Student: What surface does this minibinder cover on its target, a four helix bundle protein from Myxococcota?

Target: MGLLQPALLVIRRKNRGLFTQLDSALDNVVGNVAEGDGKVGGHRRQSFLVALGEAREVRGRLATAYVKGYVSLDEVVPGAEKLREVERILGRFV

Starting binder: GVMRVIGQLATKSKRLAGLLKHRHEHAHEHDQGVEDMIALVKALMEITKERIKVLARIEAEEANN

Tutor: A mostly helical face, where target Val30, Val33, Val86 and Leu90 form a hydrophobic patch bordered by charges. The binder's second helix makes most of the contacts. All structures and outcomes here are computed, not measured.

Student: Is L19M with I58L a predicted improvement on the start, our incumbent?

Tutor: No, roughly equal. On the binder's first helix, Met19 settles against target Ala34 and Asp37, which leucine only grazes. On the second, Leu58 keeps target Arg12 and adds Leu9, without evident benefit.

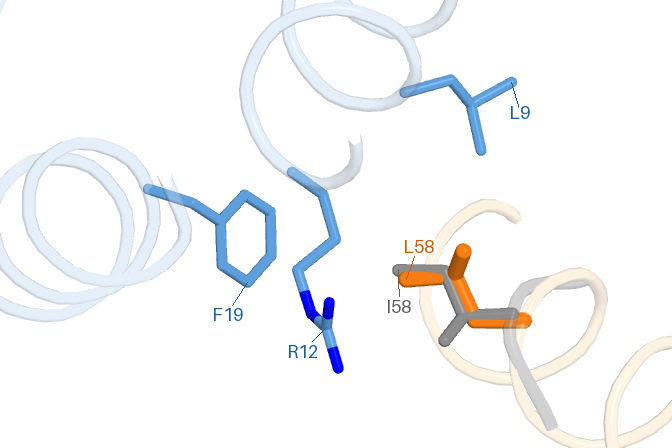
I58L near target Leu9, Arg12 and Phe19, with the old side chain gray, the new one orange and target residues blue. Dashes in these pictures mark polar contacts in a single prediction; the description keeps to bonds found in a majority of the models.

Student: Are K53Q and I58D likely to reinforce the interaction?

Tutor: No, they likely undermine it. Binder Gln53 loosens from target Gln5. Binder Asp58 forms a salt bridge to target Arg12, but binder Glu62 loses its own, so one ion pair may simply displace another.

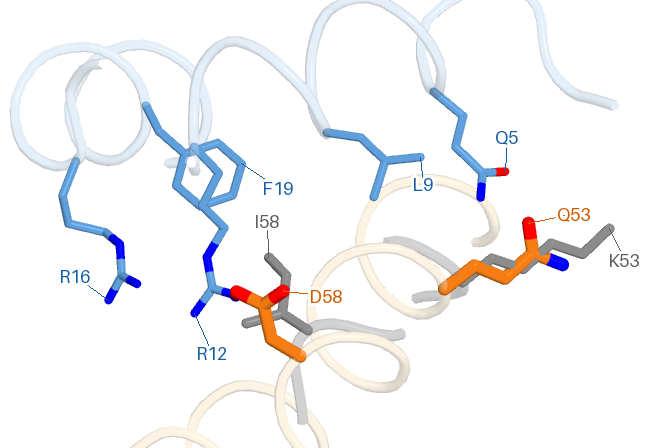
I58D and K53Q near target Gln5 and Arg12.

Student: Do I47V and E50S give the target a stronger partner?

Tutor: No, a predicted equivalent. The shorter binder Val47 only brushes target Leu4 and Lys82. Binder Ser50, though smaller than glutamate, still hydrogen bonds to target Leu4 and Gln5.

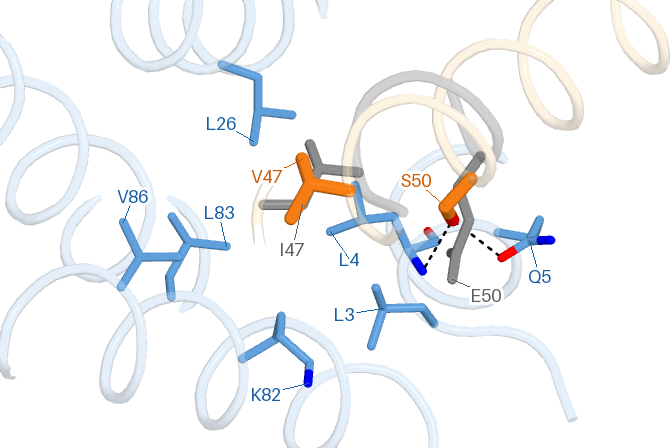
E50S and I47V near target Leu4, Gln5 and Lys82.

Student: What are R23Q and E50S likely to do to binding?

Tutor: Likely enhance it, and both pass into the incumbent. Binder Gln23, on the first helix, gives up a salt bridge to target Asp37 but removes a positive charge beside target Arg44. Binder Ser50 bonds as before. Relieved repulsion may help, though neither replacement is tested alone.

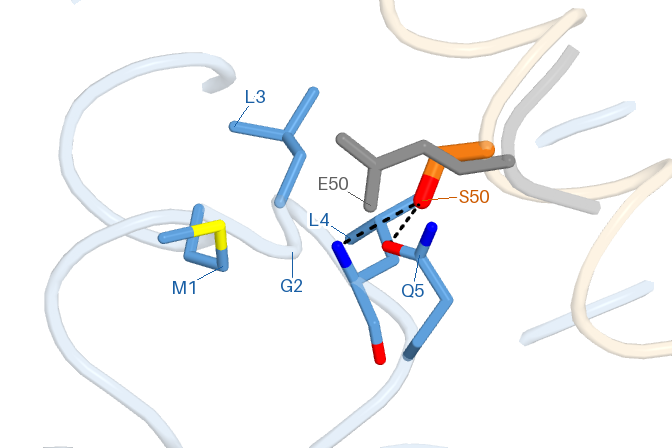
E50S near target Leu3, Leu4 and Gln5.

Student: Could M37I and E61Y boost binding?

Tutor: No, they likely reduce it. Binder Ile37 keeps target Phe48 and Phe93 but loses Asp37; perhaps a branched chain fits less well than flexible methionine. Binder position 61 has no lasting contact either way.

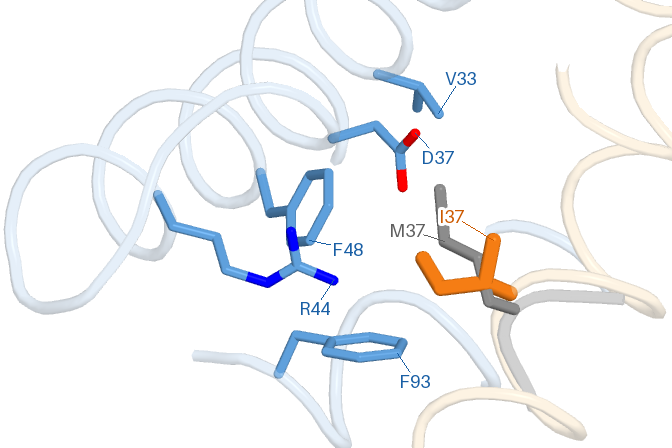
M37I near target Asp37, Phe48 and Phe93.

Student: How do I47F and R51M affect affinity?

Tutor: No discernible effect is predicted, although the binder shifts. Its Met51 gives up salt bridges to target Asp23 and Asp27 and meets Phe19, Leu22 and Leu62, while its Phe47 reaches target Leu26 and Val58. New hydrophobic packing may offset the lost bridges.

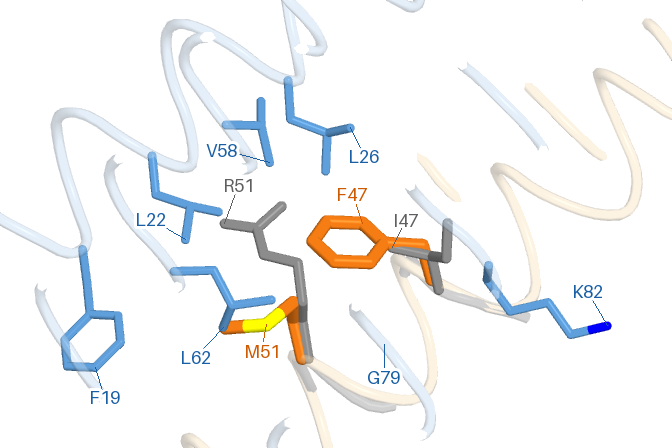
I47F and R51M near target Phe19, Leu26 and Val58, with the old binder overlaid on the new pose.

Student: Are L40V and V54L predicted to improve on the incumbent?

Tutor: No, a large step backward. In the incumbent, binder Leu40 sits in the hydrophobic patch and binder Val54 nestles among target Gln5, Leu8, Leu9 and Phe19. The variant cannot be placed reliably, so its contacts offer no explanation.

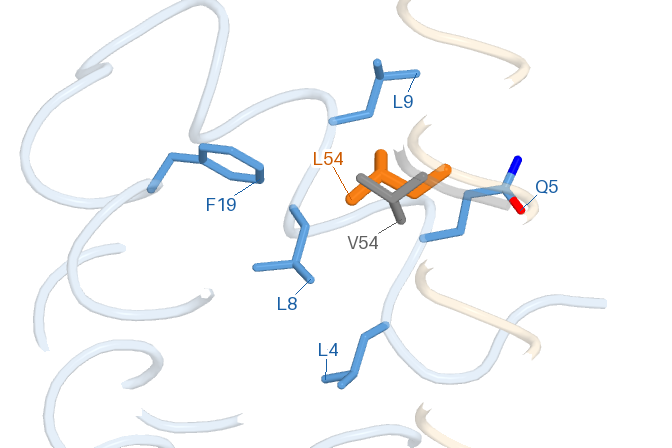
V54L near target Leu8, Leu9 and Phe19.

Student: Is the interaction likely to be reinforced by R51V and E62D?

Tutor: No, likely severely undermined. The binder moves, and its Val51 meets target leucines instead of pairing with Asp23 and Asp27. Binder Asp62 trades the bridge to target Arg12 for a hydrogen bond to Asn15. The new contacts apparently cannot compensate.

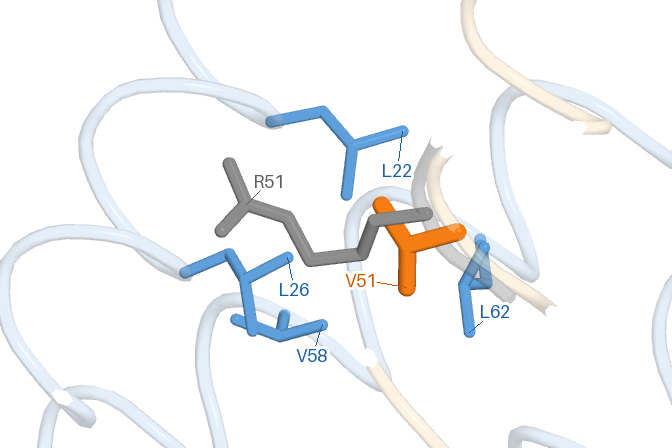
R51V near target Leu22, Leu26 and Leu62, with the old binder overlaid on the new pose.

Student: Do K12L and L55H make a stronger partner?

Tutor: Yes, a far stronger one in the prediction, and this design becomes the incumbent. On the first helix, binder Lys12 hardly reaches target Asp27, whereas leucine rests on Val30. On the second, binder His55 replaces a faint touch on target Phe19 with a hydrogen bond to Asp23. Binder Arg4 and Gln8 also engage target Asp27. Both replacements plausibly suit their neighbors, one nonpolar and one acidic.

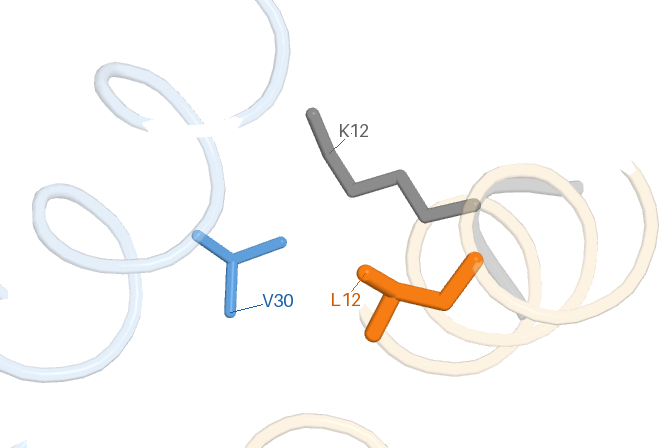
K12L near target Val30, with the old binder overlaid on the new pose.

Student: What should Q32E and L40Y do to binding?

Tutor: Likely diminish it greatly. Binder Glu32 loses a marginal contact with target Arg92. Binder Tyr40 exchanges target Ile89 for Phe93, and its ring and hydroxyl may be too bulky and polar for the patch.

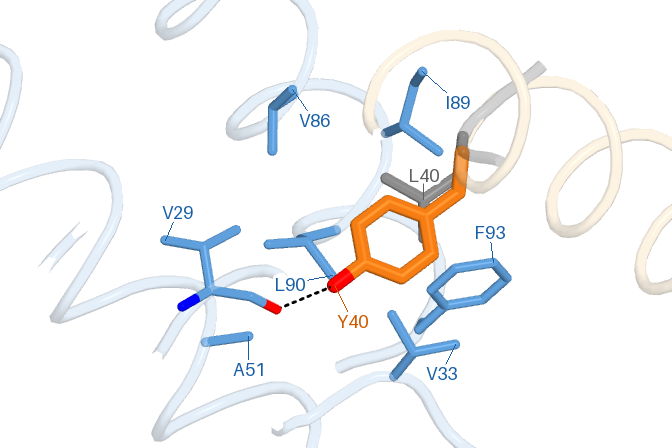
L40Y near target Val33, Val86, Ile89 and Phe93.

Student: Could R4F and I58E boost binding?

Tutor: No, they likely reduce it. Binder Phe4 forfeits the bridge to target Asp27, and binder Gln8 lets go of it too. Binder Glu58 pairs with target Arg12 and Arg16 but leaves Phe19, which probably prefers a nonpolar neighbor.

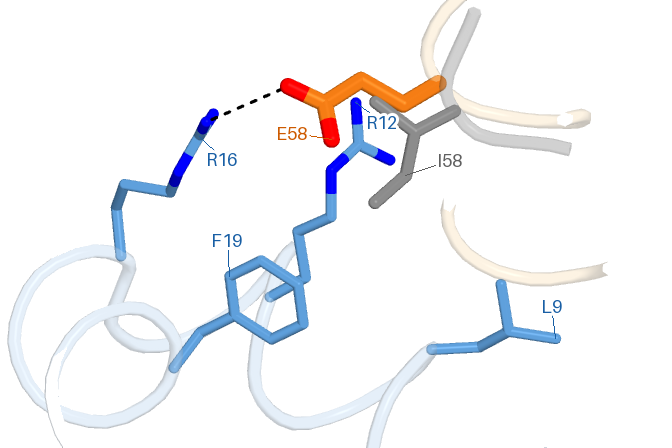
I58E near target Arg12, Arg16 and Phe19.

Student: Evaluate the effect of R51Y and K53Y on affinity.

Tutor: Predicted affinity falls sharply. Binder Tyr51 hydrogen bonds to target Asp23 but lacks arginine's charge, a plausible cost on this acidic stretch. Binder Tyr53 lies against target Gln5, as lysine does.

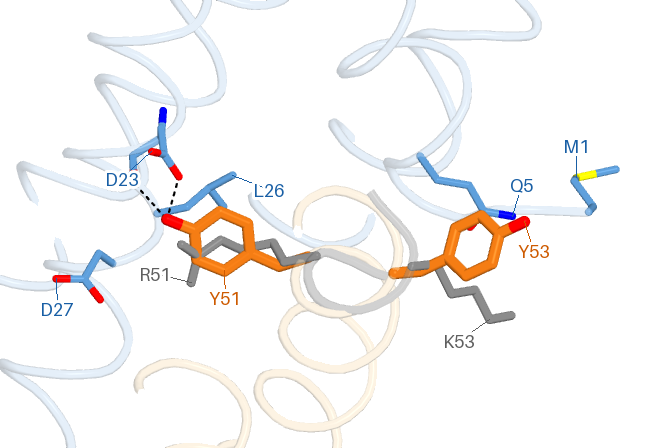
R51Y and K53Y near target Gln5, Asp23 and Asp27.

Student: Is A43Q with K53Y a predicted improvement?

Tutor: No, about equal. Binder Gln43, on the second helix, reaches further than alanine and hydrogen bonds to target Lys82, while binder Ser50 loses bonds to the target backbone. Binder Tyr53 keeps target Gln5 and seems tolerated, which points to R51Y in the previous design.

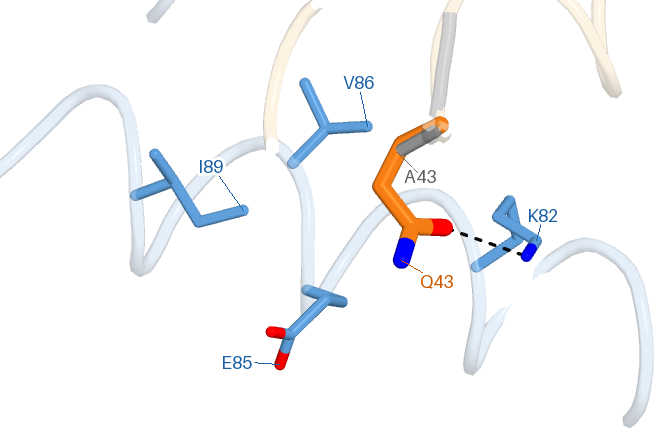
A43Q near target Lys82 and Glu85.

Student: Would Q8D and R15I reinforce the interaction?

Tutor: No, they likely leave it as is. On the first helix, binder Asp8 swaps hydrogen bonds to target Asp27 for a like-charge encounter. Binder Ile15 loses the bridge to target Asp37 but gains Ala34. The contacts don't clearly explain this tolerance.

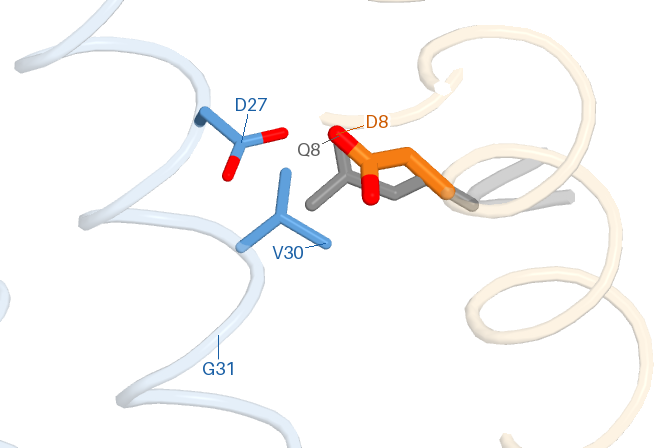
Q8D near target Asp27 and Val30.

Student: Do Q8Y and I47A give the target a stronger partner?

Tutor: No, a much weaker one is expected. Binder Tyr8 lies along target Val30, Gly31 and Ala34 without bonding to Asp27. Binder Ala47 seems too small to fill isoleucine's place among target Leu4, Lys82 and Leu83.

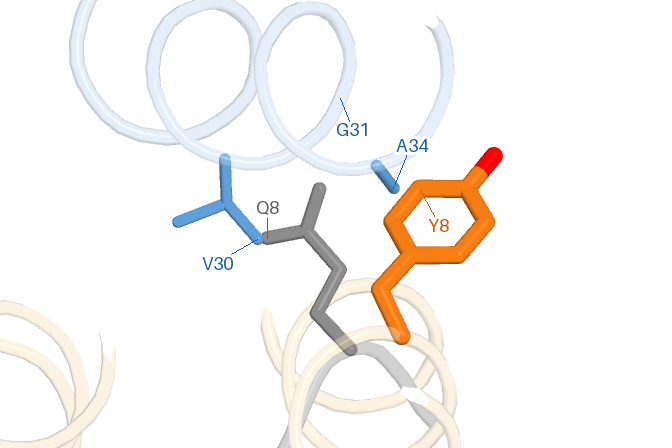
Q8Y near target Val30, Gly31 and Ala34, with the old binder overlaid on the new pose.

Student: What are R15K and I47N likely to do to binding?

Tutor: Likely diminish it greatly. Binder Lys15 preserves the bridge to target Asp37, so suspicion falls on polar binder Asn47, which leaves target Leu4, Lys82 and Leu83 for Met1.

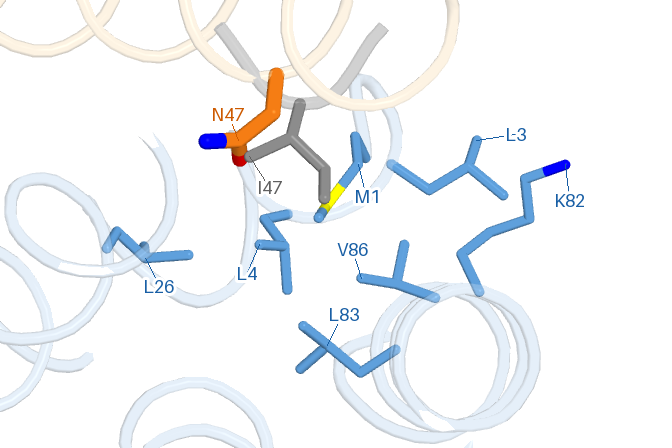
I47N near target Met1, Leu4, Lys82 and Leu83.

Student: Might M37I and A39G boost binding?

Tutor: No, they likely reduce it. Binder Ile37 retains target Phe48 and Phe93, and binder Gly39, like alanine, skims target Ile89. Glycine may destabilize the second helix, and binder Arg4 and Gln8 lose their hold on target Asp27.

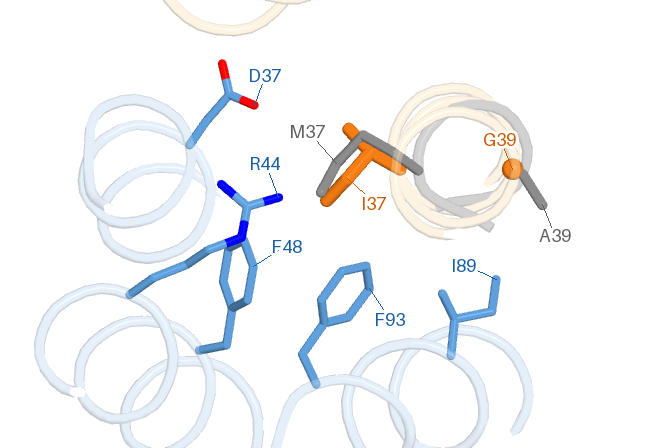
M37I and A39G near target Phe48, Ile89 and Phe93.

Student: How do E46F and I58W affect affinity?

Tutor: Computed affinity decreases. Binder Phe46 trades a salt bridge with target Lys82 for contact with Met1 and Leu3. Binder Trp58 gains target Leu9 but loses Phe19, perhaps because of its bulk.

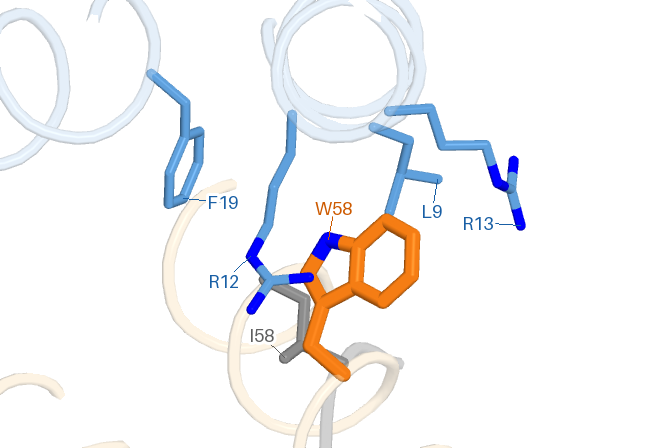
I58W near target Leu9, Arg12 and Phe19.

Student: Which design ranks highest?

Tutor: The one carrying K12L, R23Q, E50S and L55H, predicted to bind far better than the start, with a confidently modelled interface.

Its sequence: GVMRVIGQLATLSKRLAGLLKHQHEHAHEHDQGVEDMIALVKALMEITKSRIKVHARIEAEEANN

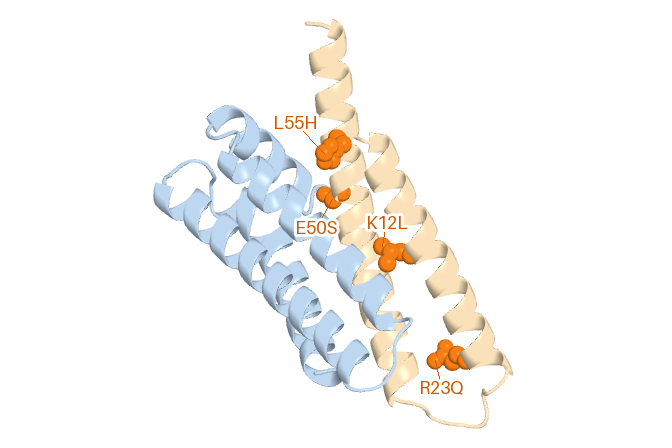
The final complex, with the target pale blue, the binder pale orange and side chains that differ from the start as orange spheres.

Student: What does this target want from a binder?

Tutor: The predictions favor a closely fitted nonpolar center: binder Leu12, Leu40 and Leu44 on the hydrophobic patch, binder Met37 against the target's phenylalanines, and medium aliphatic chains at binder positions 47, 54 and 58.

Around it, they favor complementary polar groups. Binder Arg4, Gln8, Arg51 and His55 serve target Asp23 and Asp27, while binder Asp36, Glu46 and Glu62 pair with target Arg92, Lys82 and Arg12. Binder Ser50 bonds to the backbone near the target's N terminus, and binder position 23 is neutral.

Because replacements come in pairs, individual blame is tentative. Still, the predictions disfavor binders with alanine or asparagine at 47, acids or tryptophan at 58, valine or tyrosine at 40 or 51, or isoleucine at 37.